# Nanobody substitutions against a DUF2187 protein

The target is a DUF2187 domain-containing protein from Loigolactobacillus.

Target sequence: MSKSNAKVGMIVTVKATEDMQAPFKGRIEKVYENAALLTITDYDARDELNVKALHDKIVVSLKQLKKVS

Starting nanobody, numbered sequentially along the chain: EVQLLESGGGLVQPGGSLRLSCAASGFDFFLSRMSWVRQAPGKGPEWVSAISALGDITDYADSVKGRFTISRDNSKNTLYLQMNSLRAEDTAVYYCAKGIPWIALRGGYRGQGTLVTVSS

The two are predicted to dock like this:
């Protein structure tokens, strides 16, 4: 996803990361040059403790984001 | 590959202070939550503190809360731990680690660590 297409409030799907075992959904809170801050909104039960440790917030590369279709 | 180099440890009296640094390379530091983990002689590793990728959310183990401050400088790829009011039980090798607490405990040790000794 490009910086110009990423907007605050947008819901996106994110592939598994080092801190999240399964794909998840998040709401964009801030957009940076190559990354976005997300609030995690939907996640696999395997990641419940991971989401708590992250305080529902994660920074991810824009390349890892897809708009929810 | 992930490389983490801790420094700033030493011998200090109870009540003293130290500032630890960790130089990071080989990964996108800006994207990573970071932790400090310590291991006292003869004991298993203990998670100490974590900081969000942006540095705006911090977490501490109850044993260090109010005495230790975690911080980061993303422009220098450096993680810090300010340790104040040190006690004998803080004696340990301190490691910086990438990831959330149990990931940091499991595989987050990358350098040799930096030894902190708190003794009279």
């Amino acid at each position: 996803m490009s910086k110009s297409n990423a907007k605050v409030g947008m819901i996106v799907t994110v592939k598994a990361t080092e801190d999240m075992q399964a794909p998840f959904k998040g709401r964009i809170e801030k957009v940076y040059e190559n990354a976005a801050l997300l609030t995690i909104t939907d996640y696999d039960a395997r990641d419940e403790l991971n989401v708590k440790a992250l305080h529902d917030k994660i920074v991810v590369s824009l390349k890892q984001l897809k708009k929810v279709s | 590959e992930v490389q983490l180099l801790e420094s700033g440890g030493g011998l200090v009296q109870p009540g003293g202070s130290l500032r630890l640094s960790c130089a990071a390379s080989g990964f996108d530091f800006f994207l990573s939550r970071m932790s400090w983990v310590r291991q006292a002689p003869g004991k298993g590793p203990e998670w100490v503190s974590a900081i969000s990728a942006l540095g705006d959310i911090t977490d501490y183990a109850d044993s260090v809360k109010g005495r230790f401050t975690i911080s980061r400088d993303n422009s220098k790829n450096t993680l810090y731990l300010q340790m104040n009011s040190l006690r004998a039980e803080d004696t340990a090798v301190y490691y910086c680690a990438k990831g959330i607490p149990w990931i940091a405990l499991r595989g987050g040790y990358r350098g040799q660590g930096t030894l902190v000794t708190v003794s009279s």

All structures, and all verdicts on whether a substitution alters binding, are computed rather than measured.

## CDR3 and CDR1

Problem: Binder W102 rests against target helix residues L49, N50 and A53 and hydrogen-bonds to N50. What does W102F do?

Solution: Predicted affinity decreases, and the starting design remains the parent. The mutant cannot be placed reliably on the target. Phenylalanine is smaller and lacks the indole NH, so it probably sacrifices both surface and the hydrogen bond.

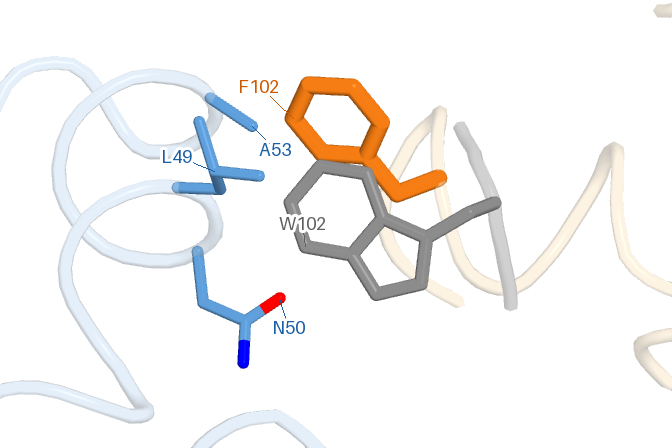
W102F beside target L49, N50 and A53, with the old side chain gray, the new one orange and target residues blue. These views use one predicted model apiece and draw its polar contacts as dashes; the text goes by what most predictions agree on, which may be fewer bonds.

Problem: Binder F30 lies against target Y32 and V59. How does F30V fare?

Solution: The mutant is a poorer predicted binder. Its placement is uncertain, but valine may be too short to span these two target residues.

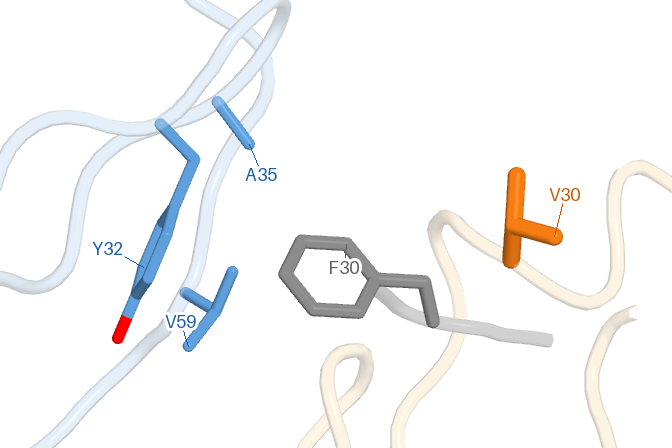
F30V beside target Y32, A35 and V59.

Problem: W102A removes the binder ring that meets target L49, N50 and A53. What follows?

Solution: This is expected to hurt. No dependable binding geometry emerges. Together with W102F, the result suggests that this helix favors the full indole.

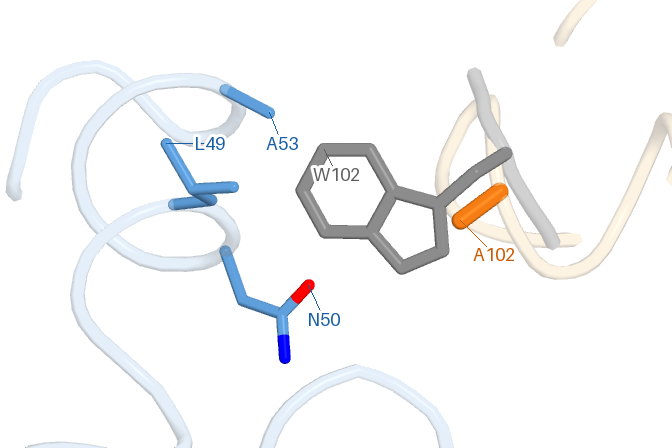
W102A with target L49, N50 and A53.

Problem: Binder G99 only grazes target D19. What is the effect of G99P?

Solution: Predicted affinity decreases. The modelled complex is too uncertain to read contacts from, though proline restricts the backbone and could distort CDR3.

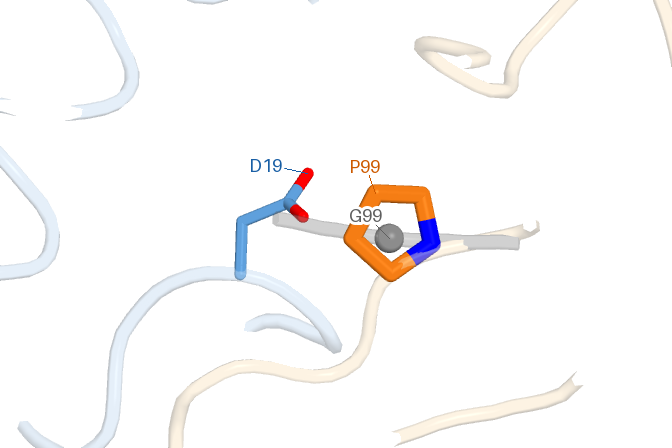
G99P near target D19.

Problem: Binder L31 sits against target strand residues V59 and V60. How does L31N compare?

Solution: It is a poorer predicted binder, with no trustworthy placement. A polar amide plausibly makes a poor partner for two valines.

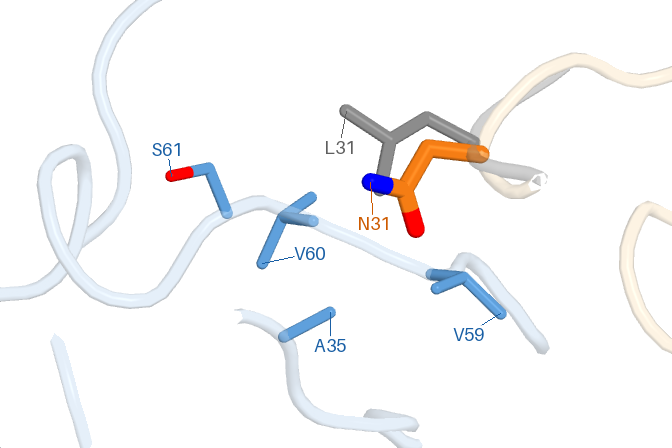
L31N overlaid on the parent's pose, with target A35, V59, V60 and S61.

Problem: G99K adds a positive charge where the binder's glycine skims target D19. What happens?

Solution: The substitution is expected to hurt, and the binding geometry is unresolved. Since proline also loses, this position may need glycine's small size or backbone freedom.

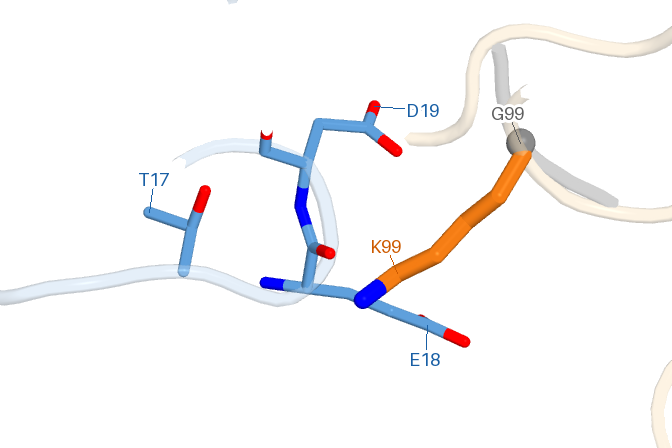
G99K overlaid on the parent's pose, with target T17, E18 and D19.

Problem: L31A shortens the binder side chain touching target V59 and V60 to a methyl group. What is the result?

Solution: Predicted affinity decreases. The mutant's contacts cannot be assigned with confidence, but alanine probably covers too little of this hydrophobic patch.

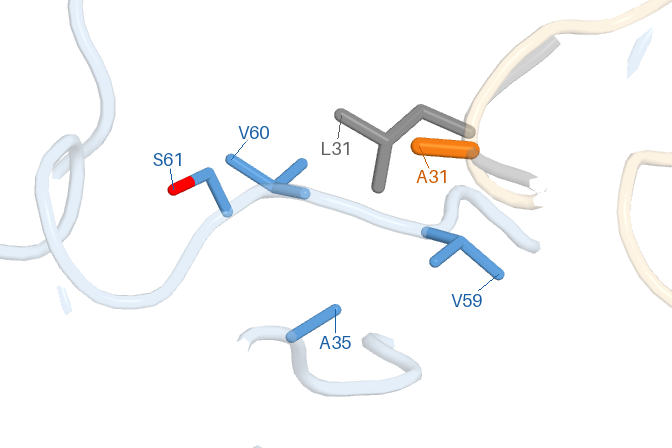
L31A beside target A35, V59, V60 and S61.

Problem: Binder R33 hydrogen-bonds to the backbone of target A53. What does R33Y do?

Solution: The mutant is a better predicted binder and becomes the parent. Y33 keeps a hydrogen bond to that backbone and also leans on target L54. The gain likely comes from adding nonpolar contact while retaining a donor.

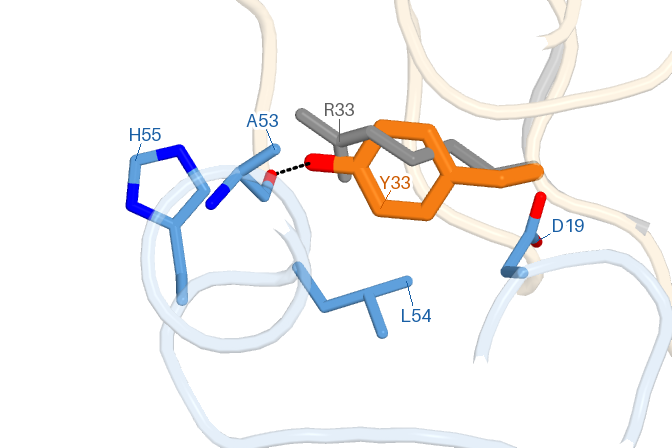
R33Y with target D19, A53, L54 and H55.

Problem: In this parent, binder L31 touches target V59, V60 and S61. How does L31V fare?

Solution: Predicted affinity increases greatly, making L31V/R33Y the parent. In this model V31 touches only target V59, while binder L54 picks up target Y32. These contacts hardly explain so large a gain. Valine may fit more compactly than leucine while offering more hydrophobic surface than alanine or asparagine.

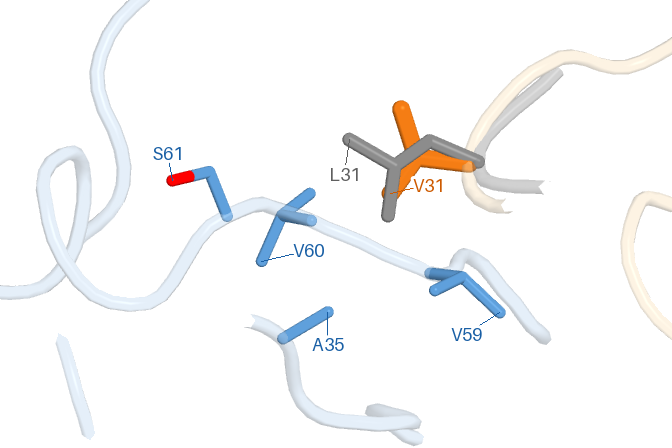
L31V beside target A35, V59, V60 and S61.

## Contacts with the target's loops

Problem: Binder D59 lies against target H55 and hydrogen-bonds to it. What follows from D59N?

Solution: This is expected to hurt. N59 only brushes the histidine. The two side chains are similar in size, which suggests that aspartate's charge or second acceptor oxygen matters.

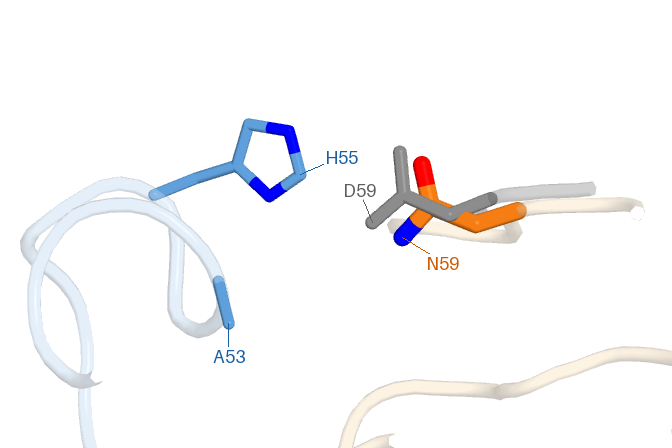
D59N near target A53 and H55.

Problem: Binder K98 contacts target E18 and forms a salt bridge with it. How does K98Y compare?

Solution: The mutant is a poorer predicted binder. Y98 still touches target E18, but a neutral ring apparently cannot make up for the lost charge pair.

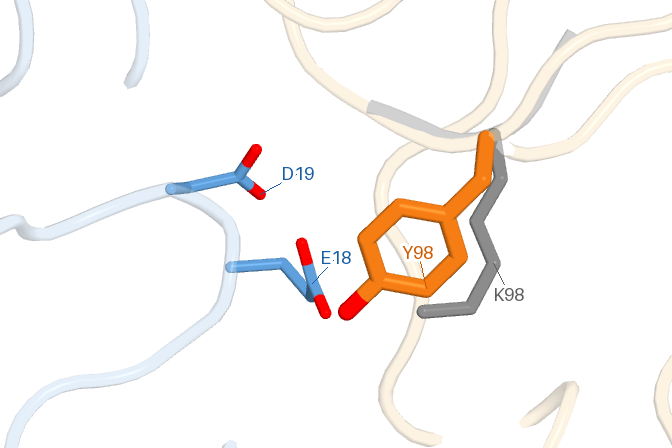
K98Y beside target E18 and D19.

Problem: D59P puts proline in place of the binder aspartate that hydrogen-bonds to target H55. What happens?

Solution: Predicted affinity decreases. P59 makes no consistent contact with the target. As with asparagine, the missing hydrogen bond is a likely cause, and proline may also strain the backbone.

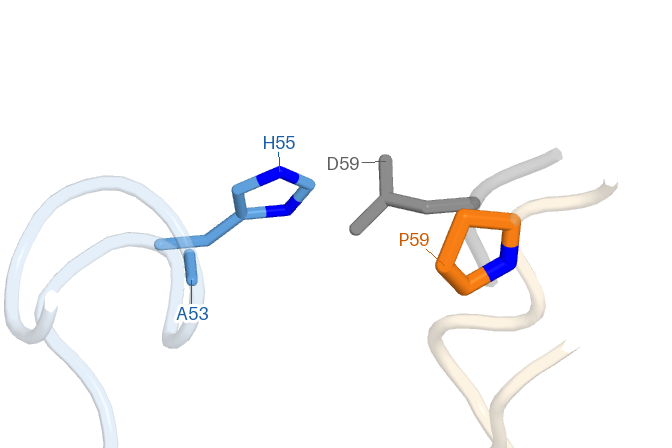
D59P near target A53 and H55.

## CDR2 and neighboring CDR1

Problem: The binder's A53 touches target V59. What is the effect of the much larger side chain in A53Y?

Solution: It is expected to help, and L31V/R33Y/A53Y becomes the parent. Y53 reaches target L54, I58 and V59, while binder L54 loses target Y32 and V59. The ring's broad hydrophobic contact seems to outweigh that loss.

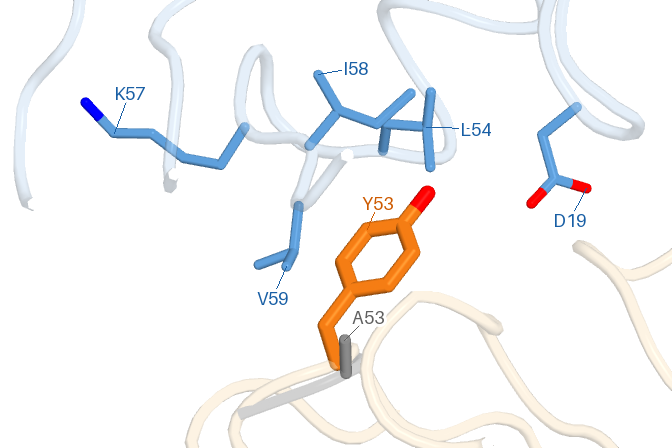
Binder A53Y with target D19, L54, K57, I58 and V59.

Problem: Binder S32 has no persistent contact with the target. What does S32G do?

Solution: Predicted affinity decreases sharply. G32 has no regular partner either, so contacts do not explain the result. Glycine might loosen CDR1 between binder V31 and Y33.

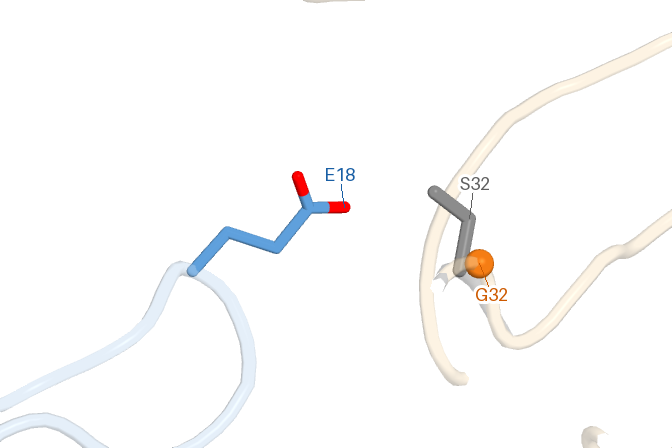
S32G near target E18.

Problem: Binder Y53 covers target L54, I58 and V59. How does Y53L fare?

Solution: The mutant is a far poorer predicted binder and cannot be positioned reliably. Hydrophobicity alone seems insufficient: branched leucine may fit badly in a space that accepts a small methyl and favors a flat ring.

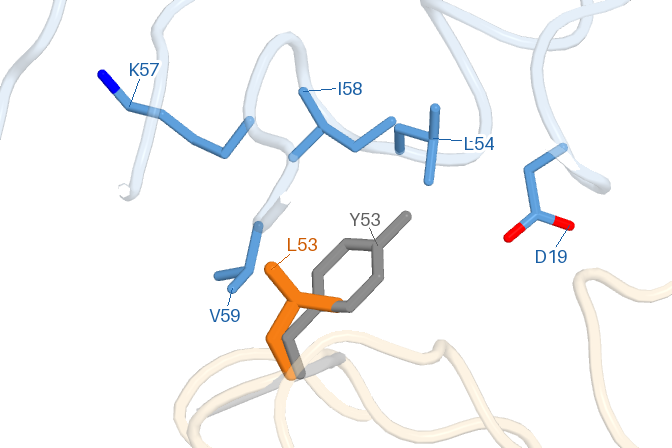
Y53L overlaid on the parent's pose, with target D19, L54, K57, I58 and V59.

Problem: Binder L54 now rests on target L37. What follows from L54Y?

Solution: This is expected to hurt badly. Y54 trades target L37 for Y32 and V59, and binder F30 loses those same two partners. Binder Y33 also loses its hydrogen bond to target A53. The new ring appears to compete with F30 and unsettle CDR1.

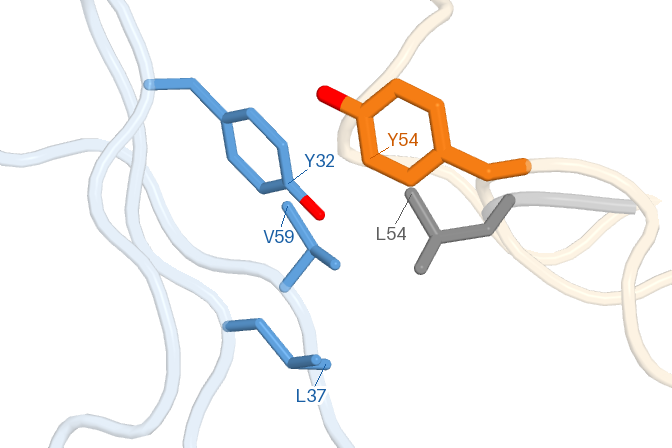
Binder L54Y beside target Y32, L37 and V59.

## Hydrophobic contacts in CDR3 and CDR2

Problem: Binder I100 nestles against target D19, N50, A53 and L54, and its backbone hydrogen-bonds to D19. What does I100R do?

Solution: Predicted affinity decreases. R100 forms a salt bridge with target D19, hydrogen-bonds to the D19 backbone and to N50, and touches target N50 and L54. However, binder W102 loses its contact with target L49 and its hydrogen bond to N50, and binder Y33 loses its bond to target A53. The cost to these neighbors probably exceeds the polar gains.

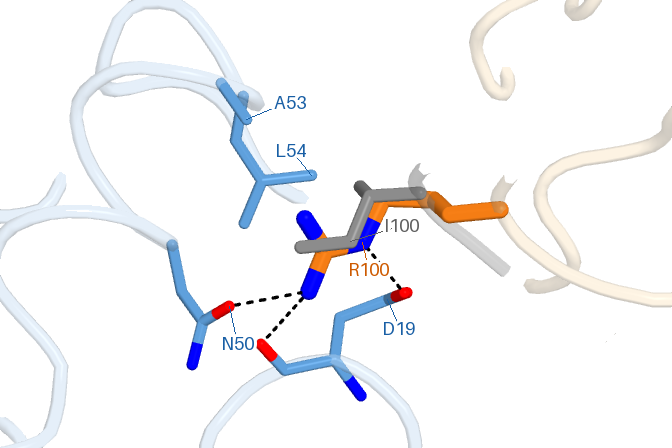
I100R with target D19, N50, A53 and L54.

Problem: L54V shortens the binder leucine that meets target L37. What is the result?

Solution: The mutant is a poorer predicted binder. V54 loses target L37 and only grazes target Y32 and V59. Tyrosine also gives up L37, so leucine's length and shape may be what secures that contact.

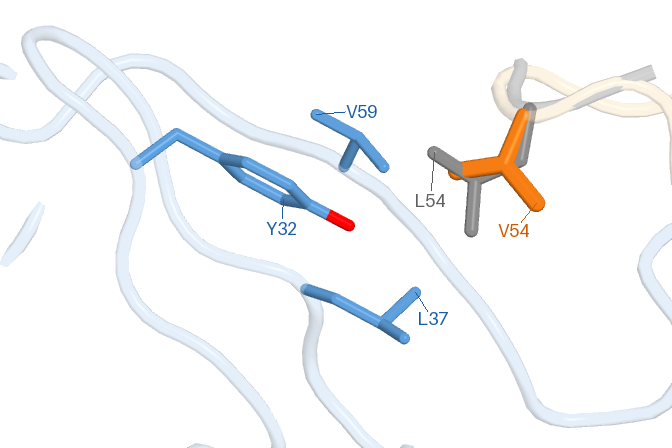
Binder L54V beside target Y32, L37 and V59.

Problem: I100F places a ring where the binder's isoleucine meets target D19, N50, A53 and L54. How does it compare?

Solution: Predicted affinity is about unchanged, and the parent is kept. F100 touches the same residues but loses the backbone hydrogen bond to target D19. Binder Y33 loses its bond to target A53 and bonds through its own backbone to D19. Binder Y53 gains target D19, binder L54 gains target V59, and binder W102 loses target L49. These shifts appear to cancel. Unlike arginine, phenylalanine preserves W102's hydrogen bond to target N50, which may help explain the difference.

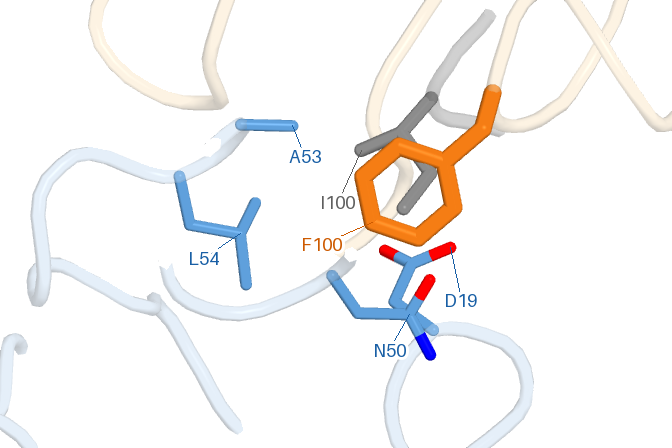
I100F with target D19, N50, A53 and L54.

## The whole interface

The best design is L31V/R33Y/A53Y, a far better predicted binder than the start. Its interface is modelled with moderate confidence.

Final sequence: EVQLLESGGGLVQPGGSLRLSCAASGFDFFVSYMSWVRQAPGKGPEWVSAISYLGDITDYADSVKGRFTISRDNSKNTLYLQMNSLRAEDTAVYYCAKGIPWIALRGGYRGQGTLVTVSS

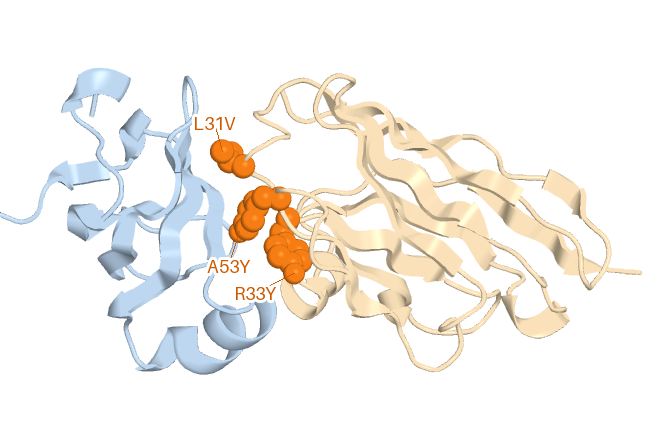
The final complex, with the target pale blue, the binder pale orange and side chains that differ from the start as orange spheres.

Around target V59, the predictions favor hydrophobic side chains of well-matched shape. Binder F30 covers target Y32, A35 and V59, and compact V31 meets target V59 and, in the final model, V60. Binder Y53 spreads its ring over target L54, I58 and V59, while the leucine at binder position 54 reaches target L37.

Along the target helix, they favor rings that also donate hydrogen bonds: binder Y33 to the backbone of target A53, and binder W102 to target N50. Binder position 100 suits a bulky nonpolar residue, either isoleucine or phenylalanine. At the target's loops, they favor binder K98 opposite E18 and binder D59 opposite H55. Binder I57 also touches that histidine but is untested.

The predictions argue against shrinking the aromatic residues at binder positions 30, 53 and 102, putting a tiny or polar residue at 31, resizing 54, removing the charges at 59 and 98, or placing arginine at 100. They also favor keeping binder S32 and G99, which make little direct contact but may shape the loops that do.